Substitutions in a minibinder against a Bacteriovoracales flagellar operon protein

The surface covered by the binder was a patch of mostly nonpolar strand side chains, bordered by a helical stretch and by loops carrying several aspartates. It belonged to a flagellar operon protein from Bacteriovoracales, and the sequence used may be a single domain. The binder was a helical miniprotein of 70 residues. All structures and binding outcomes described here were computed, not measured.

Target sequence: MERVTHQLTISKHAKKRLLERQIHFSENDYSRLNEAAHKLKLKGVKESLVITDDAAFILDIDRYCLITAVNKDELSDNIFTKIDATMIL

Starting binder, the initial lead: SPRREFVLRILAAALKNGLRRLAVNVIMAYARVSGRRGLEEMRRRLERDPEYGAEAKRIFEQAIRELANQ

Predicted structure:
Amino acid sequence: MERVTHQLTISKHAKKRLLERQIHFSENDYSRLNEAAHKLKLKGVKESLVITDDAAFILDIDRYCLITAVNKDELSDNIFTKIDATMIL
Amino acid sequence: SPRREFVLRILAAALKNGLRRLAVNVIMAYARVSGRRGLEEMRRRLERDPEYGAEAKRIFEQAIRELANQ
């Protein structure tokens, strides 16, 4: 039996930020974010902040897209203006 | 802990920029993983800031009220 789901896409911007900020992004991290996106979609969330031990991720839940990633040194106010949910993993 | 320090920095940024709904949501999410003792320690650390400490106190009170109503 095979589960058919949307898969979280990683935007070009997010890929750039992961590299620039040296944020480790393993298959386990991807899987955790993908599962979080599924749960948030069921709750009707549009855009979410997901916080892990060493990074924060902004997800567009409607589009199933990782928009950006930040570490503790790159927090700015304009990345948070549309967030309607937060999850800490 | 590294996660607590990171959450503190995110919460501080939200408070500094007037993002009150985000701040409440972050606090509520943190309560789920840390328990009330961890949340109270975080509250005390943020309230020490001379610029946004009073707002932190109000936001924590709001978050606690919303948690009690779930």
């Amino acid at each position: 039996m095979e589960r058919v789901t949307h898969q979280l896409t990683i935007s070009k911007h997010a890929k750039k930020r992961l590299l620039e900020r040296q944020i480790h992004f393993s298959e386990n991290d991807y899987s955790r974010l993908n599962e979080a996106a599924h749960k948030l979609k069921l709750k009707g969330v549009k855009e979410s902040l997901v916080i892990t031990d060493d990074a924060a991720f902004i997800l567009d839940i409607d589009r199933y897209c990782l928009i950006t990633a930040v570490n503790k040194d790159e927090l700015s106010d304009n990345i948070f203006t549309k967030i309607d949910a937060t999850m800490i993993l | 802990s590294p996660r607590r320090e990171f959450v503190l920095r995110i919460l501080a940024a939200a408070l500094k920029n007037g993002l009150r709904r985000l701040a409440v949501n972050v606090i509520m999410a943190y309560a789920r993983v840390s328990g009330r003792r961890g949340l109270e320690e975080m509250r005390r650390r943020l309230e020490r800031d001379p610029e946004y400490g009073a707002e932190a106190k109000r936001i924590f009170e709001q978050a606690i009220r919303e948690l009690a109503n779930q």

The first variant was N17->R, in binder helix 1, where the asparagine rested against target D77. It was predicted to be neutral and was not kept. The arginine formed a salt bridge with D77 and a hydrogen bond to the backbone of target L75, but the cost of ordering and desolvating it may have offset both.

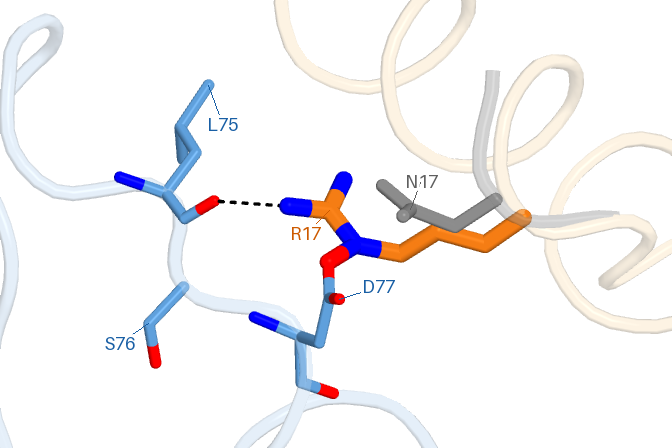
N17->R beside target L75, S76 and D77, with the old side chain gray, the new one orange and target residues blue. In every panel, a dashed line is a polar contact in that particular model; the text follows the consensus of the predictions, so the two can differ.

Next came R9->W + N17->H + L22->D. Binder R9 had touched target K72 and paired with D73, N17 had met target D77, and L22 had lain against target F80 and I83. The variant underperformed the current lead in silico. The tryptophan touched K72 and L75 without the salt bridge, the histidine stayed on D77, and the aspartate kept only F80. The lost ion pair or a charge beside nonpolar residues could have been responsible.

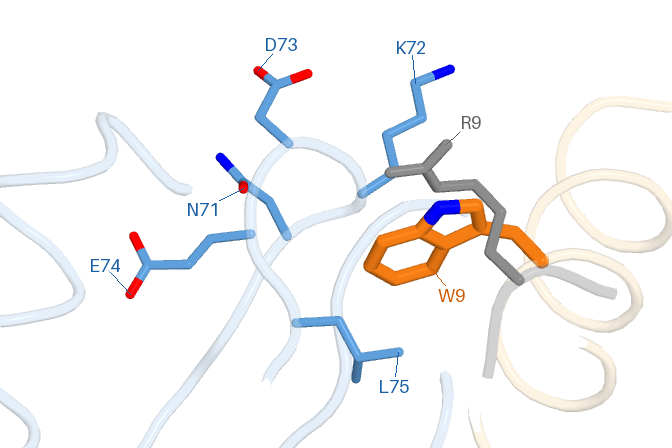
R9->W with target residues N71 through L75.

In R3->V + L22->Y + N25->V, the arginine had contacted target D53 and I88 and hydrogen bonded to the L89 backbone. The leucine had covered target F80 and I83, while the asparagine only grazed D84, A85 and T86. Predicted binding was far worse. No reliable bound arrangement emerged, so contacts could not explain the loss.

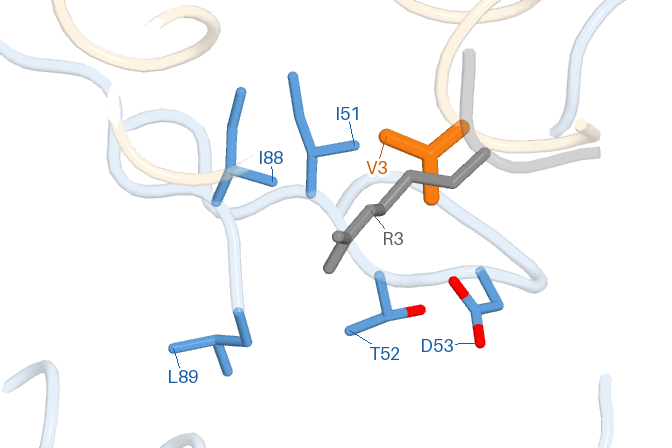
R3->V with target I51, T52, D53, I88 and L89.

P2->R + F6->L + N17->R altered helix 1. The proline had hardly reached target D53, the phenylalanine had spread over target I51, D54, A55, A56, N71 and K72, and the asparagine had touched D77. This variant outperformed the start in silico and became the current lead.

Binder R2 paired with target D54, R17 again engaged target D77 and the L75 backbone, and L6 retained target I51, A55, A56 and K72. Binder R3, V7 and I10 also gained contacts with target T52, I51 and L49, respectively. The smaller leucine may have let the helix settle onto the strands while R2 complemented the acidic loop, though neither substitution was tested alone.

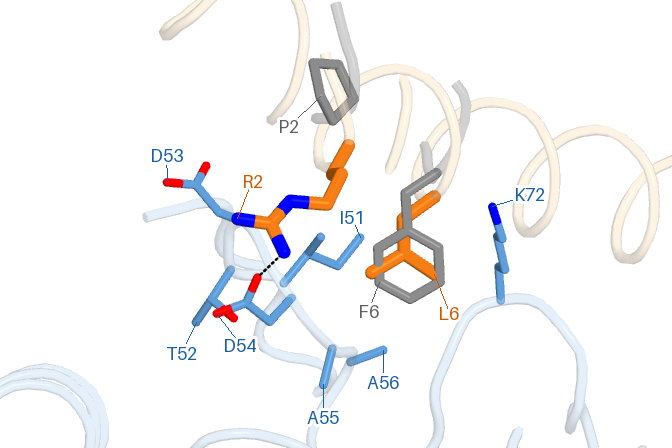
F6->L and P2->R with target I51 through A56 and K72.

V33->T changed a helix 2 residue that leaned on target I88. It was predicted to be deleterious. Threonine still touched I88, but it swaps a methyl group for a hydroxyl, probably a poor partner for isoleucine.

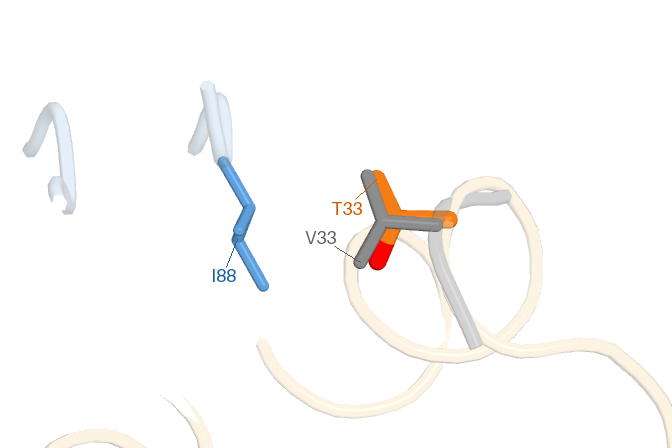
V33->T next to target I88.

R3->M replaced an arginine that touched target T52 and I88 and hydrogen bonded to the L89 backbone. Affinity was expected to stay about level, and the lead was unchanged. Methionine lost the hydrogen bond but lay along target T52, D53 and I88, suggesting that a long side chain sufficed without the charge.

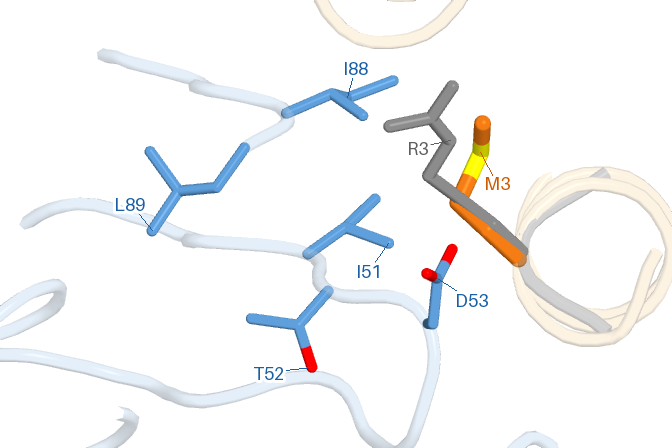
R3->M among target I51, T52, D53, I88 and L89.

A13->V enlarged a helix 1 alanine that only brushed target L75. The substitution was expected to enhance affinity and was carried into the current lead. Valine made fuller contact with L75, so its extra methyl groups likely filled a small nonpolar gap.

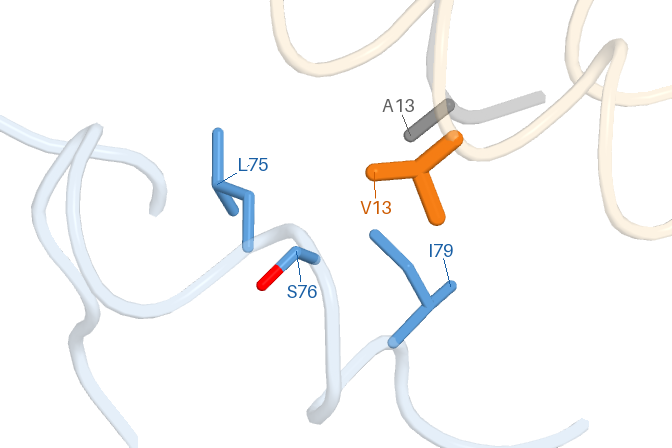
A13->V with target L75, S76 and I79.

R3->M + R17->K + M42->L followed. Binder R3 had contacted target T52, D53, I88 and the L89 backbone, R17 had paired with target D77, and M42 in helix 3 had no lasting target contact. The set was predicted to be neutral and was dropped. M3 preserved the packing without the hydrogen bond, while K17 and L42 made no persistent contact. The D77 salt bridge therefore seemed dispensable.

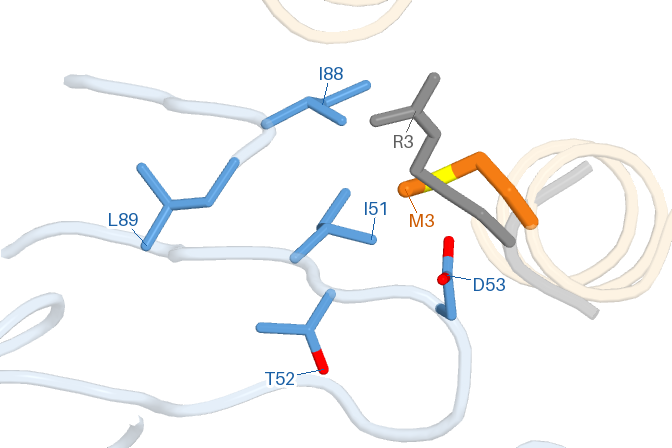
R3->M near target I51 through D53, I88 and L89.

N25->E + A29->G + Y30->N fell in helix 2. The asparagine had skimmed target D84 and T86, the alanine had sat on T86 and I88, and the tyrosine had touched I88. This variant underperformed by a wide margin in silico, with no dependable placement on the target. Lost packing, a helix loosened by glycine, or repulsion between the glutamate and target D84 were all possible causes.

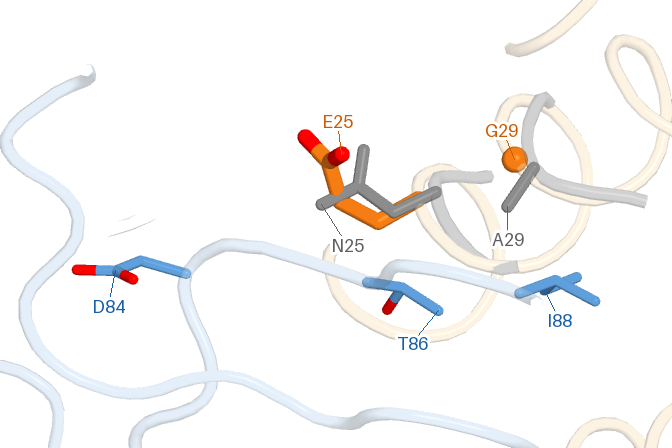
A29->G and N25->E with target D84, T86 and I88.

In R9->V + I10->F + V33->W, the arginine had been in only marginal contact with target K72, D73 and L75. The isoleucine had nestled among target L49, I51 and L75, and the valine had met I88. The combination was expected to reduce affinity sharply and gave no trustworthy complex. The aromatic rings may have been too bulky, although losing R9 could also have mattered.

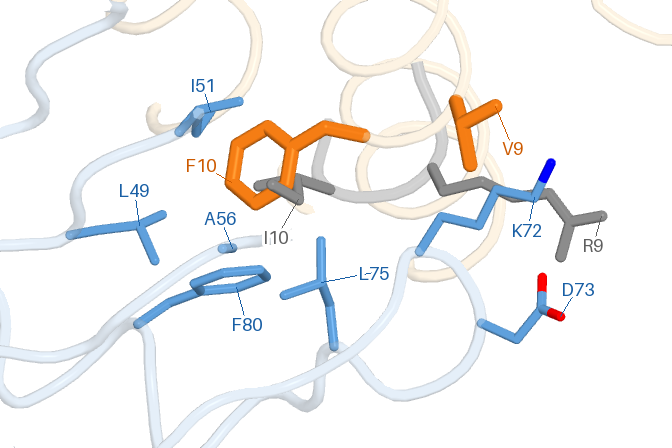
I10->F and R9->V with target L49, I51, A56, K72, D73, L75 and F80.

E40->R reversed a charge in helix 3, where the glutamate had no stable target partner. Predicted binding hardly changed, and the lead stood. The arginine found no partner either, which probably explained the indifference.

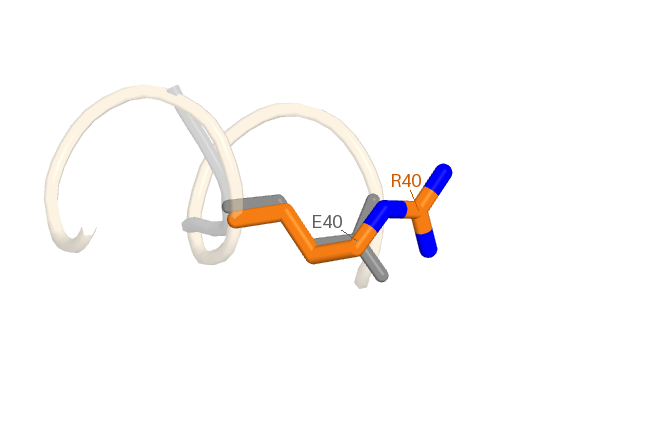
E40->R, with no target residue near enough to draw.

L6->F + I10->V + R17->F replaced a leucine on target I51, A55 and K72, an isoleucine on target L49, I51 and L75, and the arginine paired with D77. The variant was predicted to bind far worse. Binder F6 spread onto target D54, A56, N71 and L75 as well, but V10 lost target L49, and F17 touched D77 without a salt bridge. Binder V7 moved from target I51 to I88, L19 reached target F80, and L22 left target I83. This suggested a less favorable seating of the binder, with no single substitution identifiable as the cause.

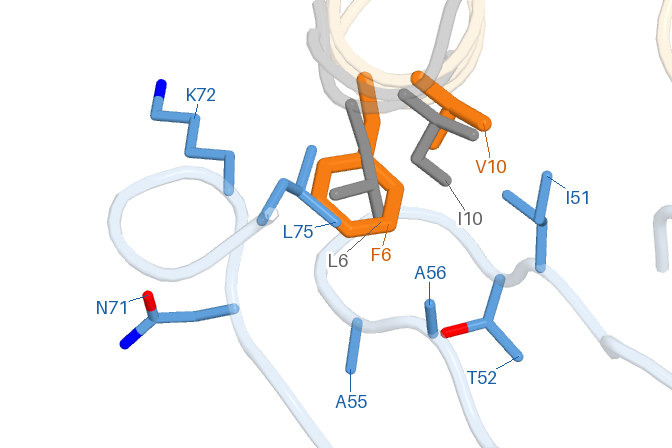
L6->F and I10->V with target I51, T52, A55, A56, N71, K72 and L75.

V33->T was tried again, now on the lead carrying V13, with the valine at 33 still against target I88. It underperformed in silico. Threonine again preserved the contact, which pointed to polarity rather than shape as the problem.

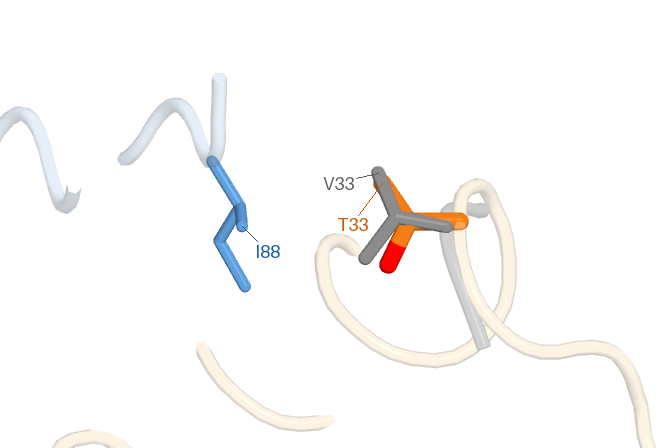
V33->T beside target I88.

E5->D shortened a helix 1 side chain that did not consistently touch the target. It was predicted to be neutral and was not adopted. Aspartate kept the charge and likewise made no regular contact, so the interface was presumably undisturbed.

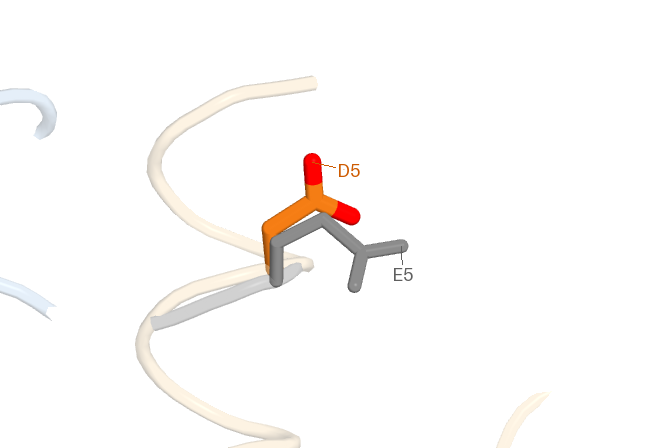
E5->D, with no target residue close enough to show.

R9->I replaced the arginine that lightly touched target K72, D73 and L75. The substitution was predicted to be strongly deleterious. Isoleucine packed against K72 and L75, but binder L6, I10 and L22 lost target I51, L75 and I83, respectively. A nonpolar residue at this charged edge may have drawn the binder out of position, consistent with the earlier variants containing tryptophan or valine here.

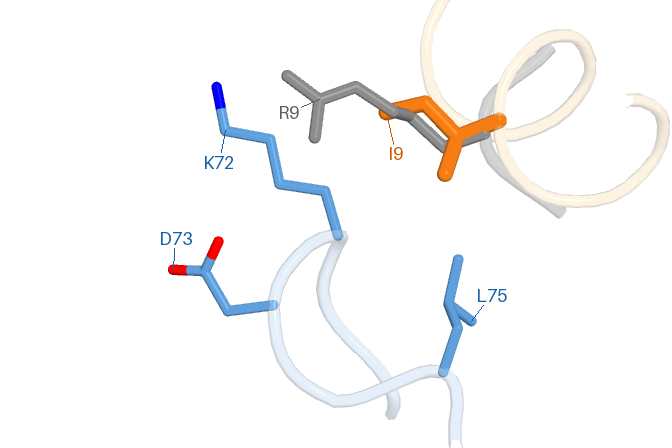
R9->I with target K72, D73 and L75.

R17->N restored the starting residue in place of the arginine paired with target D77. No real change in affinity was expected, so R17 stayed. Asparagine touched D77 without an ion pair, further evidence that this salt bridge added little.

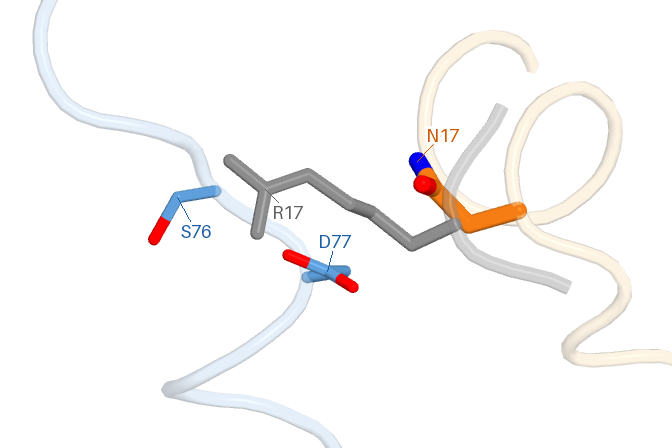
R17->N with target S76 and D77.

L19->F changed a binder loop residue with no sustained target contact in the current lead. The variant performed comparably in silico and was not kept. The ring reached target D77 and F80, but this peripheral contact perhaps buried too little surface to matter.

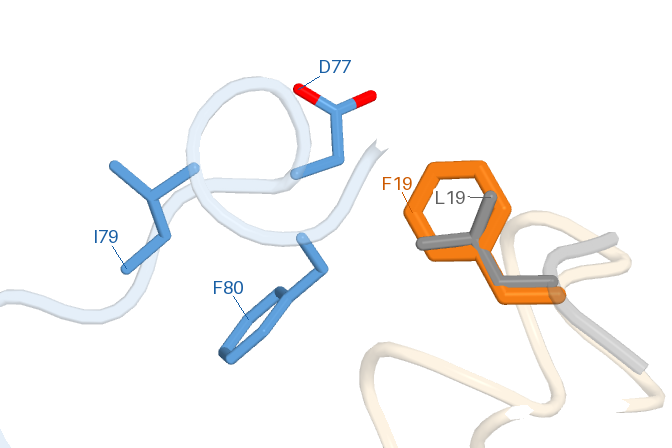
L19->F with target D77, I79 and F80.

A29->Q lengthened the alanine resting on target T86 and I88. It was predicted to be neutral, leaving the lead in place. Glutamine kept both contacts, added target M87 and hydrogen bonded to the I88 backbone. Binder R3 gained a backbone hydrogen bond with target D53 while L22 lost target I83, so gains and losses may have cancelled.

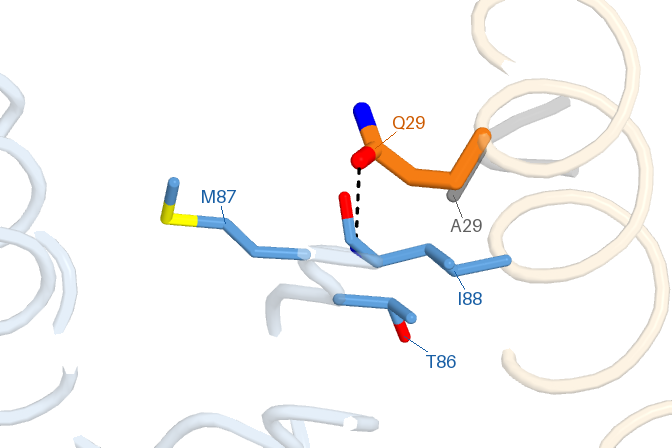
A29->Q with target T86, M87 and I88.

The best design overall carried P2->R + F6->L + A13->V + N17->R. It was predicted to bind far better than the start, with a confidently modelled interface.

Final binder: SRRRELVLRILAVALKRGLRRLAVNVIMAYARVSGRRGLEEMRRRLERDPEYGAEAKRIFEQAIRELANQ

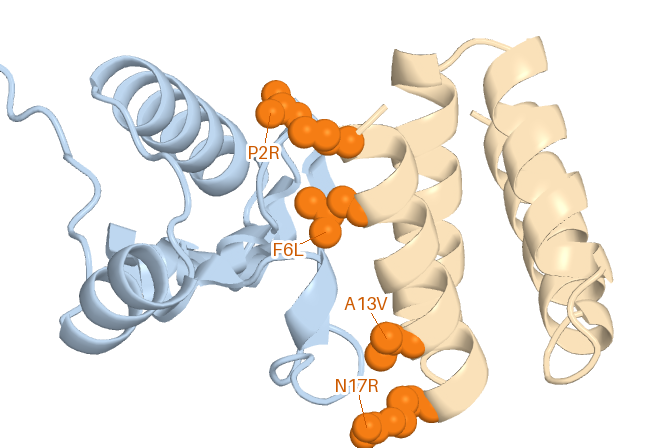
The final complex, with the target pale blue, the binder pale orange and side chains that differ from the start as orange spheres.

Taken together, the predictions favored modest aliphatic side chains along binder helix 1, with L6, V7 and I10 covering the patch around target L49 and I51, and I10 and V13 meeting target L75. Only A13->V was isolated as a predicted gain. On helix 2, binder L22 covered target I83, while V26, A29, Y30 and V33 covered target T86 and I88. Position 33 preferred nonpolar valine to threonine, whereas position 29 tolerated glutamine.

At the rim, the favored design paired binder R2 with target D54 and R17 with target D77, although asparagine served about equally at 17. Position 3 accepted a long side chain with or without charge, and position 9 was best left as arginine. The predictions argued against a hydrophobic residue at 9 and a hydroxyl at 33. Less certainly, because those substitutions came in groups, they also disfavored aromatic bulk at 6, 10 and 33, aspartate or tyrosine at 22, and trimming the side chains that covered target I88.